A minibinder for a bacterial adenylate cyclase

The surface that the binder covered on this bacterial adenylate cyclase was a stretch of beta strands with a helix alongside. Its middle was hydrophobic, and its rim carried polar and charged side chains. Structures and binding effects throughout were inferred by computation, and none was observed in an experiment.

Target sequence: MSLEIERRFVLDELPEDWRQQAKAIAIKQGYLIIEERRELRLRKKGTRHLMTVKYGTGLMRDEQEQEIDAGLFEMLWPLTEGKRLEKTRYSMWVGDDLYEADVFEGGLAPLLMLEVEFATEADANRFTPPDFGCRDVTDDPRYKNASLAKHGRPED

Starting binder sequence: QFFGLTDLRARILRFVYQFIFPPDGPAAMQQFRRIRDDDRRRRRDDDLDNLDPEELFRLRRRLRR

Backbone model:
Amino acid sequence: MSLEIERRFVLDELPEDWRQQAKAIAIKQGYLIIEERRELRLRKKGTRHLMTVKYGTGLMRDEQEQEIDAGLFEMLWPLTEGKRLEKTRYSMWVGDDLYEADVFEGGLAPLLMLEVEFATEADANRFTPPDFGCRDVTDDPRYKNASLAKHGRPED
Amino acid sequence: QFFGLTDLRARILRFVYQFIFPPDGPAAMQQFRRIRDDDRRRRRDDDLDNLDPEELFRLRRRLRR
């Protein structure tokens, strides 16, 4: 069982120094299954191809990721039609925490999100968002990648 | 390795079929975990220098225990 400790925010803009300092990776992903208890996702992340599977709900949700070859990715990719998203991810370390700013493309543009992965729950609870405009959407299911892929940007 | 890649693809395709039409979701997840663990042992020496930031973060988390 893999535990992720993260918070998510919608950003008004990406600071220019982030774009210049962060490692950028193109991401193309699509979903084979999006359900309450199970999720199956394909992702091309730079030159790597990944399959992620999630099963269960809440804290007991099992989540596993496996690299797959490009041929298998292309074989399965058509099954994701209608449940896809594209984004460029800018990653930067701040101390022990990983900051990931996602610039969404296509129909989700101009959505801009920040995800912060924390080493501990205490760090996540103490985290103060950056002073540039952002809105905490950690507990809003409409901003999960699967929901964005299937339903598009939430109406606020 | 050619033989290893063919086996990995076949196991993943079997998993995908079983996960879409699952008689037992927990068993399917355990099967997928075994596929992942076997593949990680195979590639461990080749891929350590090329981890992306998210993979490195997860590795640090595991090693902390």

The binder had 65 residues and four helices. Its first two helices lay over the target's I33, L40, M51, V53 and L72, while its fourth reached a separate patch around the target's W93. Each step below made mutations in the binder's running best, initially the starting design, and compared the result with it.

The first variant, with R36T and F57M, was predicted to bind about equally well. In helix 2, R36 had hydrogen-bonded to the target's Q64, whereas the shorter threonine bonded to the target's Q66. In helix 4, methionine kept the phenylalanine's contact with the target's W93 and exchanged L98 for A119. These looked like even trades, and neither mutation was kept.

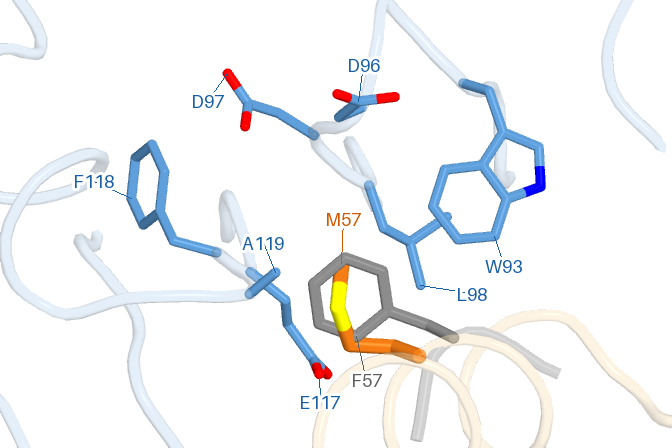
F57M near the target's W93, L98 and A119, with the old side chain in gray, the new one in orange and target residues in blue. Throughout, dashed lines are the polar contacts of just the one model drawn; the discussion ignores those that don't recur across predictions.

With Q18R and P22L, predicted affinity improved greatly, and this variant became the running best. Position 18, in helix 1, had no lasting hold on the target before or after, and the loop residue at 22 lost its contact with the target's R38. Elsewhere, the binder's I20 gained contact with the target's L40. The contacts did not explain so large a gain. Removing proline may have let the loop settle differently, but neither mutation was tested alone.

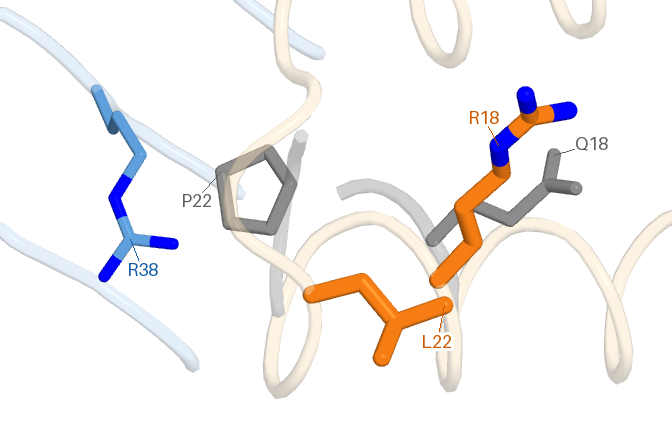
P22L and Q18R, shown with the target's R38.

For L5M with R65N, the computed verdict was inconsequential, so both were dropped. Methionine in helix 1 rested against the target's D69, which leucine had only grazed, and the binder's last residue stayed free of the target. The binder's I20 lost its new contact with the target's L40, suggesting that this contact had mattered little.

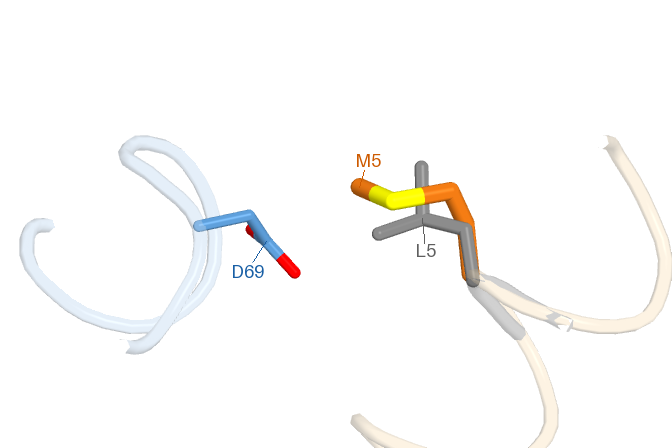
L5M beside the target's D69.

The predicted effect of F15H, D39L, R58E and R65A was strongly negative, and the running best stood. F15 in helix 1 had lain against the target's M51 and V53, and the more polar histidine held neither. Leucine at 39 could not make aspartate's hydrogen bond to the target's Q66, and the charge reversal at 58 removed a salt bridge to the target's E65. Position 65 remained unengaged. Losing hydrophobic cover at 15 was a plausible cause, though the other losses could have contributed.

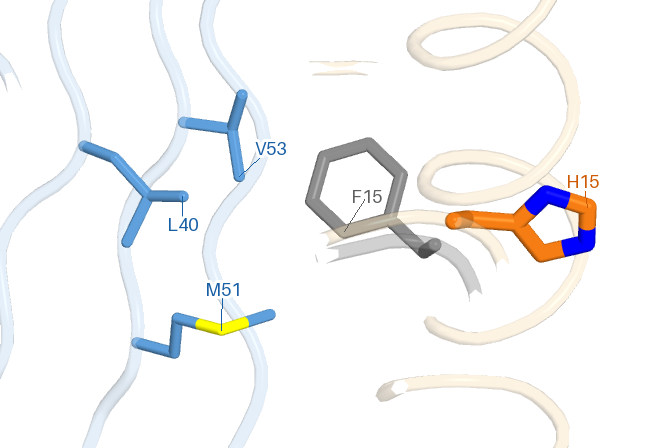
F15H with the target's L40, M51 and V53.

Together, G25T, F32L, R33E and L56M seemed to hurt modelled binding and were discarded. In helix 2, threonine at 25 added contact with the target's R38 and Y55, while leucine at 32 kept most of phenylalanine's partners but not the target's E65. R33E gave up a salt bridge to the target's D62 and bonded to the backbone of the target's M1 instead. Position 56 still touched the target's W93. An acid probably suited the acidic rim poorly, although the smaller side chain at 32 was also a suspect.

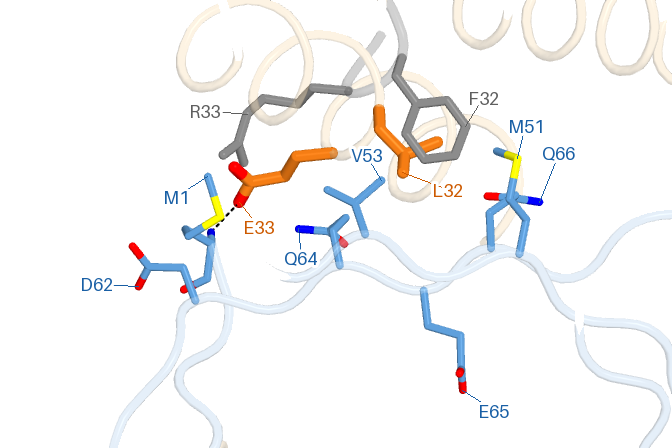
F32L and R33E among the target's M51, V53, D62, Q64, E65 and Q66.

With G25H, P26E, D46P and E54V, the complex was predicted to form more readily, and all four entered the running best. Glycine at 25 had only brushed the target's Y55, but histidine lay against Y55 and R38 and hydrogen-bonded to the latter. Glutamate at 26 touched Y55 less than proline had, and position 46 in helix 3 stayed clear of the target. In helix 4, E54 had formed salt bridges with the target's R43, K45 and R89 while sitting close to its acidic E100 and E117. Valine shed both the attraction and the repulsion. The histidine's contacts or the relief of that repulsion could have helped, but their shares could not be separated.

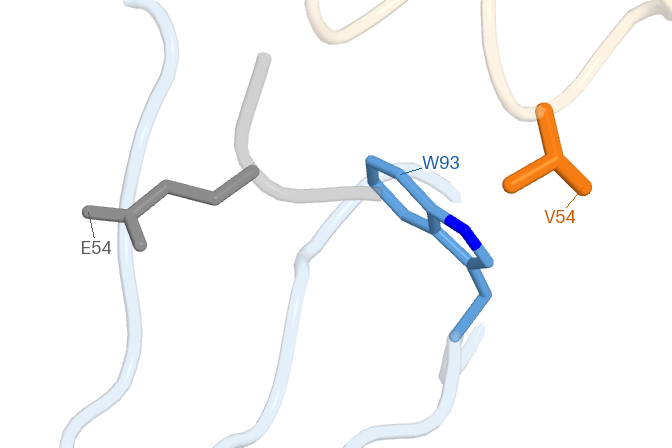
E54V with the target's W93, the old binder laid onto the new pose.

The R58K and R65Q variant was expected to bind about as well as the running best and was not adopted. By now R58 only skimmed the target's E117, and lysine kept the charge without finding a partner. Position 65 was again idle, so little was at stake.

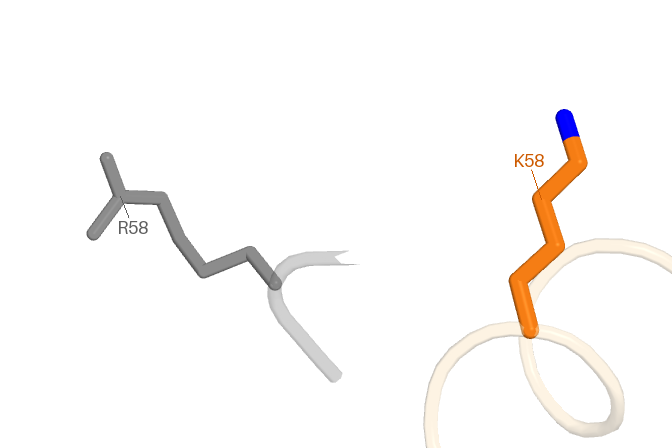
R58K, with the old binder laid onto the new pose and no target residue near enough to draw.

Under R9Y, F15M, E26Y and F32Y, predicted affinity diminished sharply, and the set was rejected. The variant could not be placed reliably on the target, so its contacts were unknown. Previously, R9 in helix 1 had paired with the target's D69, F15 and F32 had both covered the target's M51 and V53, and E26 had been peripheral. Removing a charge pair while altering both central rings may have disturbed too much at once.

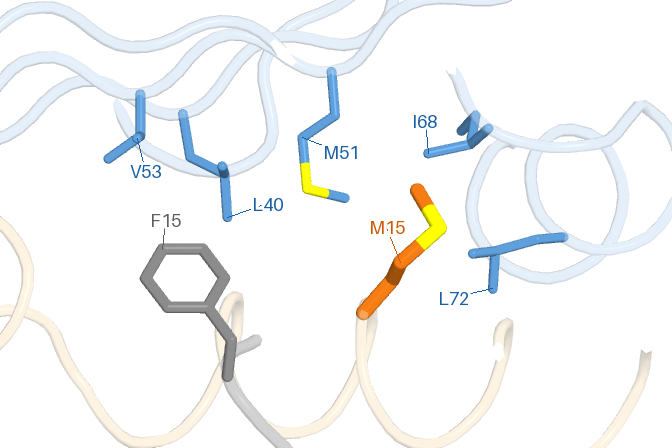
F15M near the target's L40, M51 and V53, with the variant laid onto the earlier design's pose.

For R33Y, R58K, R61I and R62E, the computed verdict was detrimental, and none was retained. Tyrosine at 33 still reached the target's D62, but by a hydrogen bond in place of a salt bridge. In helix 4, isoleucine at 61 met the target's A119, while positions 58 and 62 had no stable partners. The binder's F19 and I20 also lost contact with the target's I33. Both this loosening and the loss of positive charge near an acidic surface could have contributed.

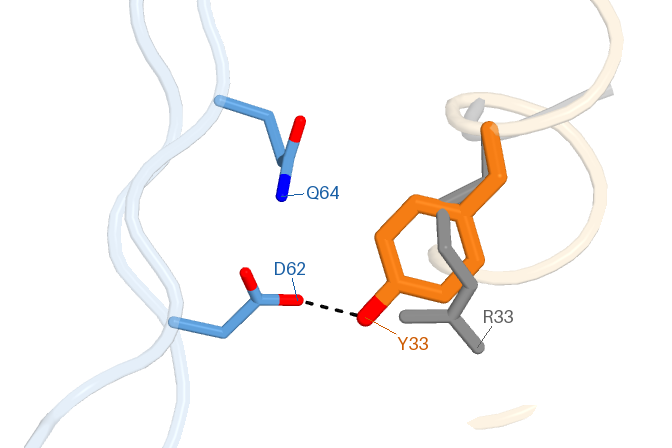
R33Y beside the target's D62 and Q64.

The modelled effect of R9N, H25W, R36W and R43Y was heavily negative, leaving the running best in place. Asparagine at 9 reduced the salt bridge with the target's D69 to a hydrogen bond, and tyrosine at loop position 43 lost the bridge to the target's E67 outright. Tryptophan at 25 kept histidine's neighbors but not its hydrogen bond to the target's R38. Tryptophan at 36 lost the bond to the target's Q64 and leaned on Q66 and I68. Larger rings apparently could not make up for the missing polar interactions.

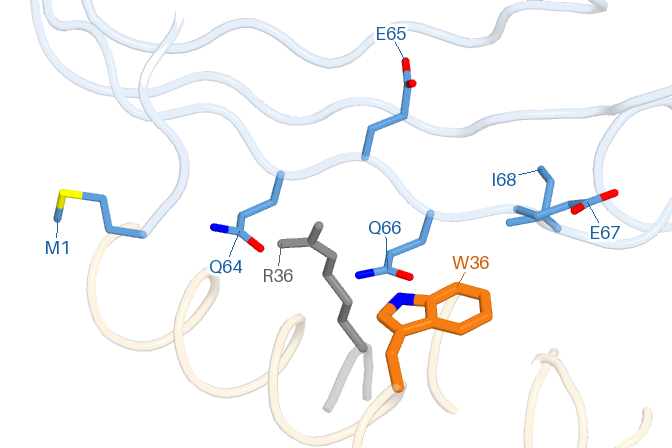
R36W with the target's Q64, Q66 and I68.

V16L with R36V seemed not to matter for predicted binding, and the pair was set aside. Leucine in helix 1 kept valine's contacts with the target's L40 and M51 and extended to L76, but the binder's L13 and F15 lost the target's M75 and M51, respectively. The extra bulk may simply have redistributed the packing. Valine at 36 gave up the hydrogen bond to the target's Q64.

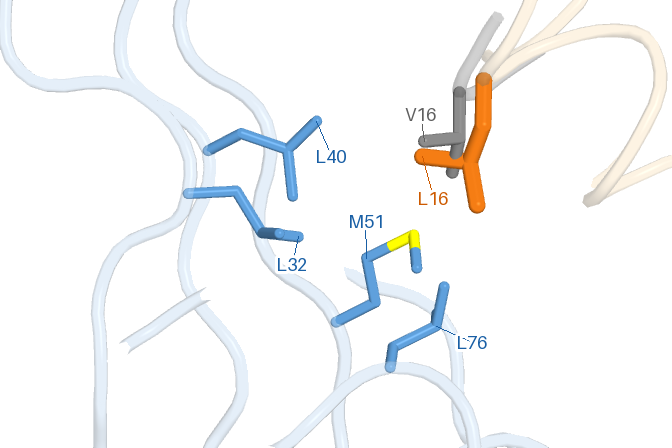
V16L among the target's L32, L40, M51 and L76.

Upon F19L and I20L, the complex was expected to form less readily, so neither was carried forward. At the end of helix 1, F19 had spanned the target's I33, R38, L40, V53 and Y55. Leucine kept the backbone hydrogen bond to R38 but lay against only I33 and L40. Position 20 still touched the target's I33 but lost its own backbone bond to R38. The broad phenyl ring probably filled this site better, though its role was not isolated.

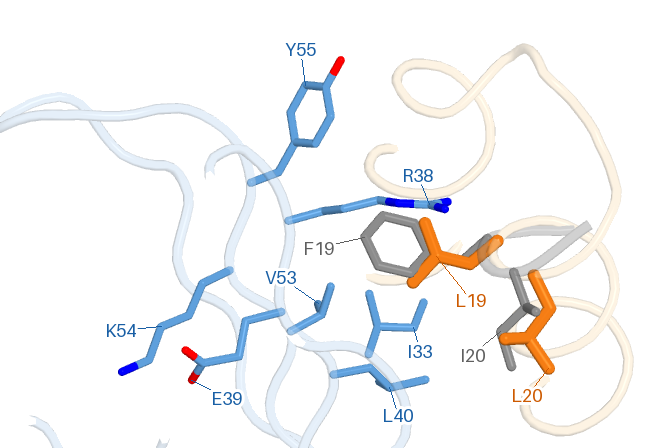
F19L and I20L with the target's I33, R38, L40, V53 and Y55.

The variant carrying L13N, V16T, H25R and F32A was predicted to bind far worse and was discarded. No dependable bound arrangement emerged. L13 had rested against the target's L72 and M75, and V16 against its L40 and M51, so both replacements made a hydrophobic face more polar. Alanine removed the ring at 32, and arginine at 25 risked repelling the target's R38. Any of these could have contributed.

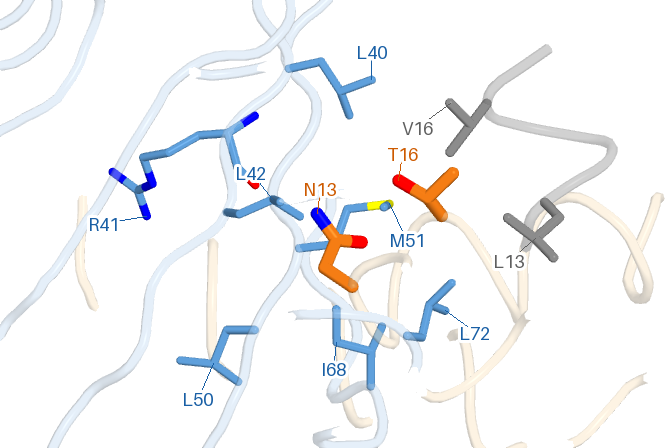
V16T and L13N near the target's L40, M51 and L72, with the variant laid onto the earlier design's pose.

With R36V and R65Q, predicted affinity was essentially retained, and the running best did not change. Valine again made only glancing contact around the target's Q64, and position 65 found no partner. The binder's I20 also lost its backbone bond to the target's R38. Neither this bond nor the one from R36 appeared essential, which pointed further toward F19L as the cause of the earlier loss with I20L.

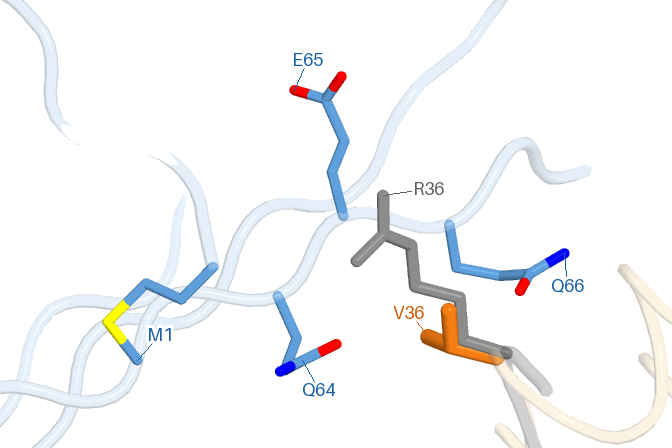
R36V beside the target's Q64, E65 and Q66.

For G4D and R34Q, the computed verdict was again inconsequential, and they were not kept. These positions, in helices 1 and 2, did not engage the target before or after, which probably explained why their charges could change freely.

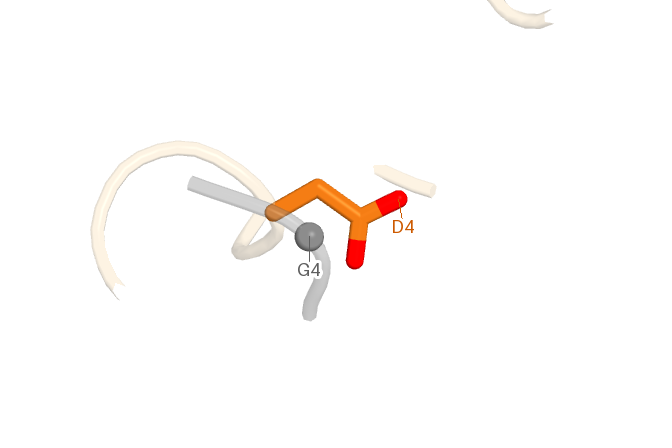
G4D, with no target residue close enough to draw.

The predicted effect of R9Y, F15Y, E26M and R33Y was severely negative, and they were rejected. The variant had no trustworthy placement on the target. Tyrosines at 9 and 33 could not reproduce the salt bridges to the target's D69 and D62, and the one at 15 added a hydroxyl to a ring that had covered the target's M51 and V53. Position 26 had contributed little contact. Again, no single mutation could be blamed.

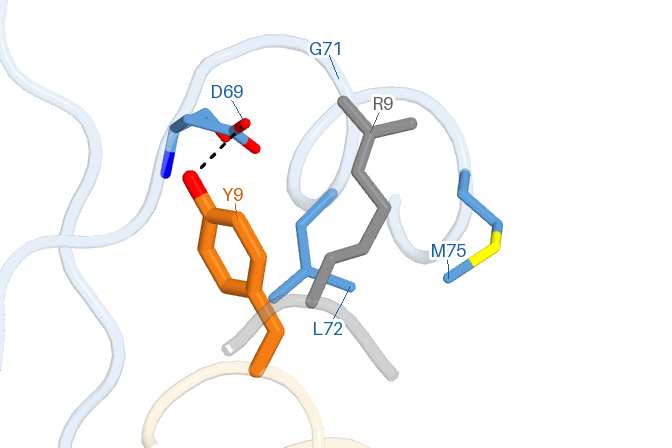
R9Y near the target's D69, G71, L72 and M75.

The best design overall came from the sixth step and carried Q18R, P22L, G25H, P26E, D46P and E54V. It was predicted to bind far better than the start, with a confidently modelled interface.

Final binder sequence: QFFGLTDLRARILRFVYRFIFLPDHEAAMQQFRRIRDDDRRRRRDPDLDNLDPVELFRLRRRLRR

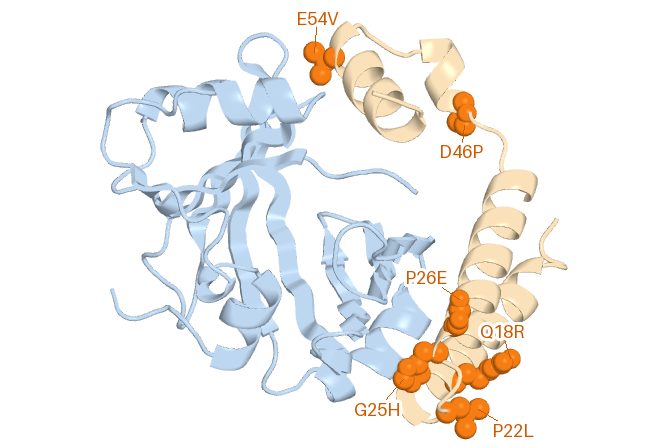
The final complex, with the target in pale blue, the binder in pale orange and side chains that differ from the start as orange spheres.

The predictions favored a binder that covered the target's hydrophobic center with its first two helices. That meant aliphatic side chains at binder positions 12, 13, 16 and 20, and phenylalanines at 15, 19 and 32, all three reaching the target's V53. Around the rim, they favored arginines at binder positions 9, 33 and 43, facing the target's D69, D62 and E67, with D39 bonding to the target's Q66 and H25 to its R38. The best design also had R18 and L22, whose benefit was unexplained, and no acid at 54.

Binder positions 4, 34 and 65 looked tolerant, 36 accepted threonine or valine, and 16 accepted leucine. The changes to avoid, judging mostly from mutations made in groups, were shrinking the central rings, making the hydrophobic face polar, and replacing the rim's salt-bridging arginines with neutral or acidic side chains.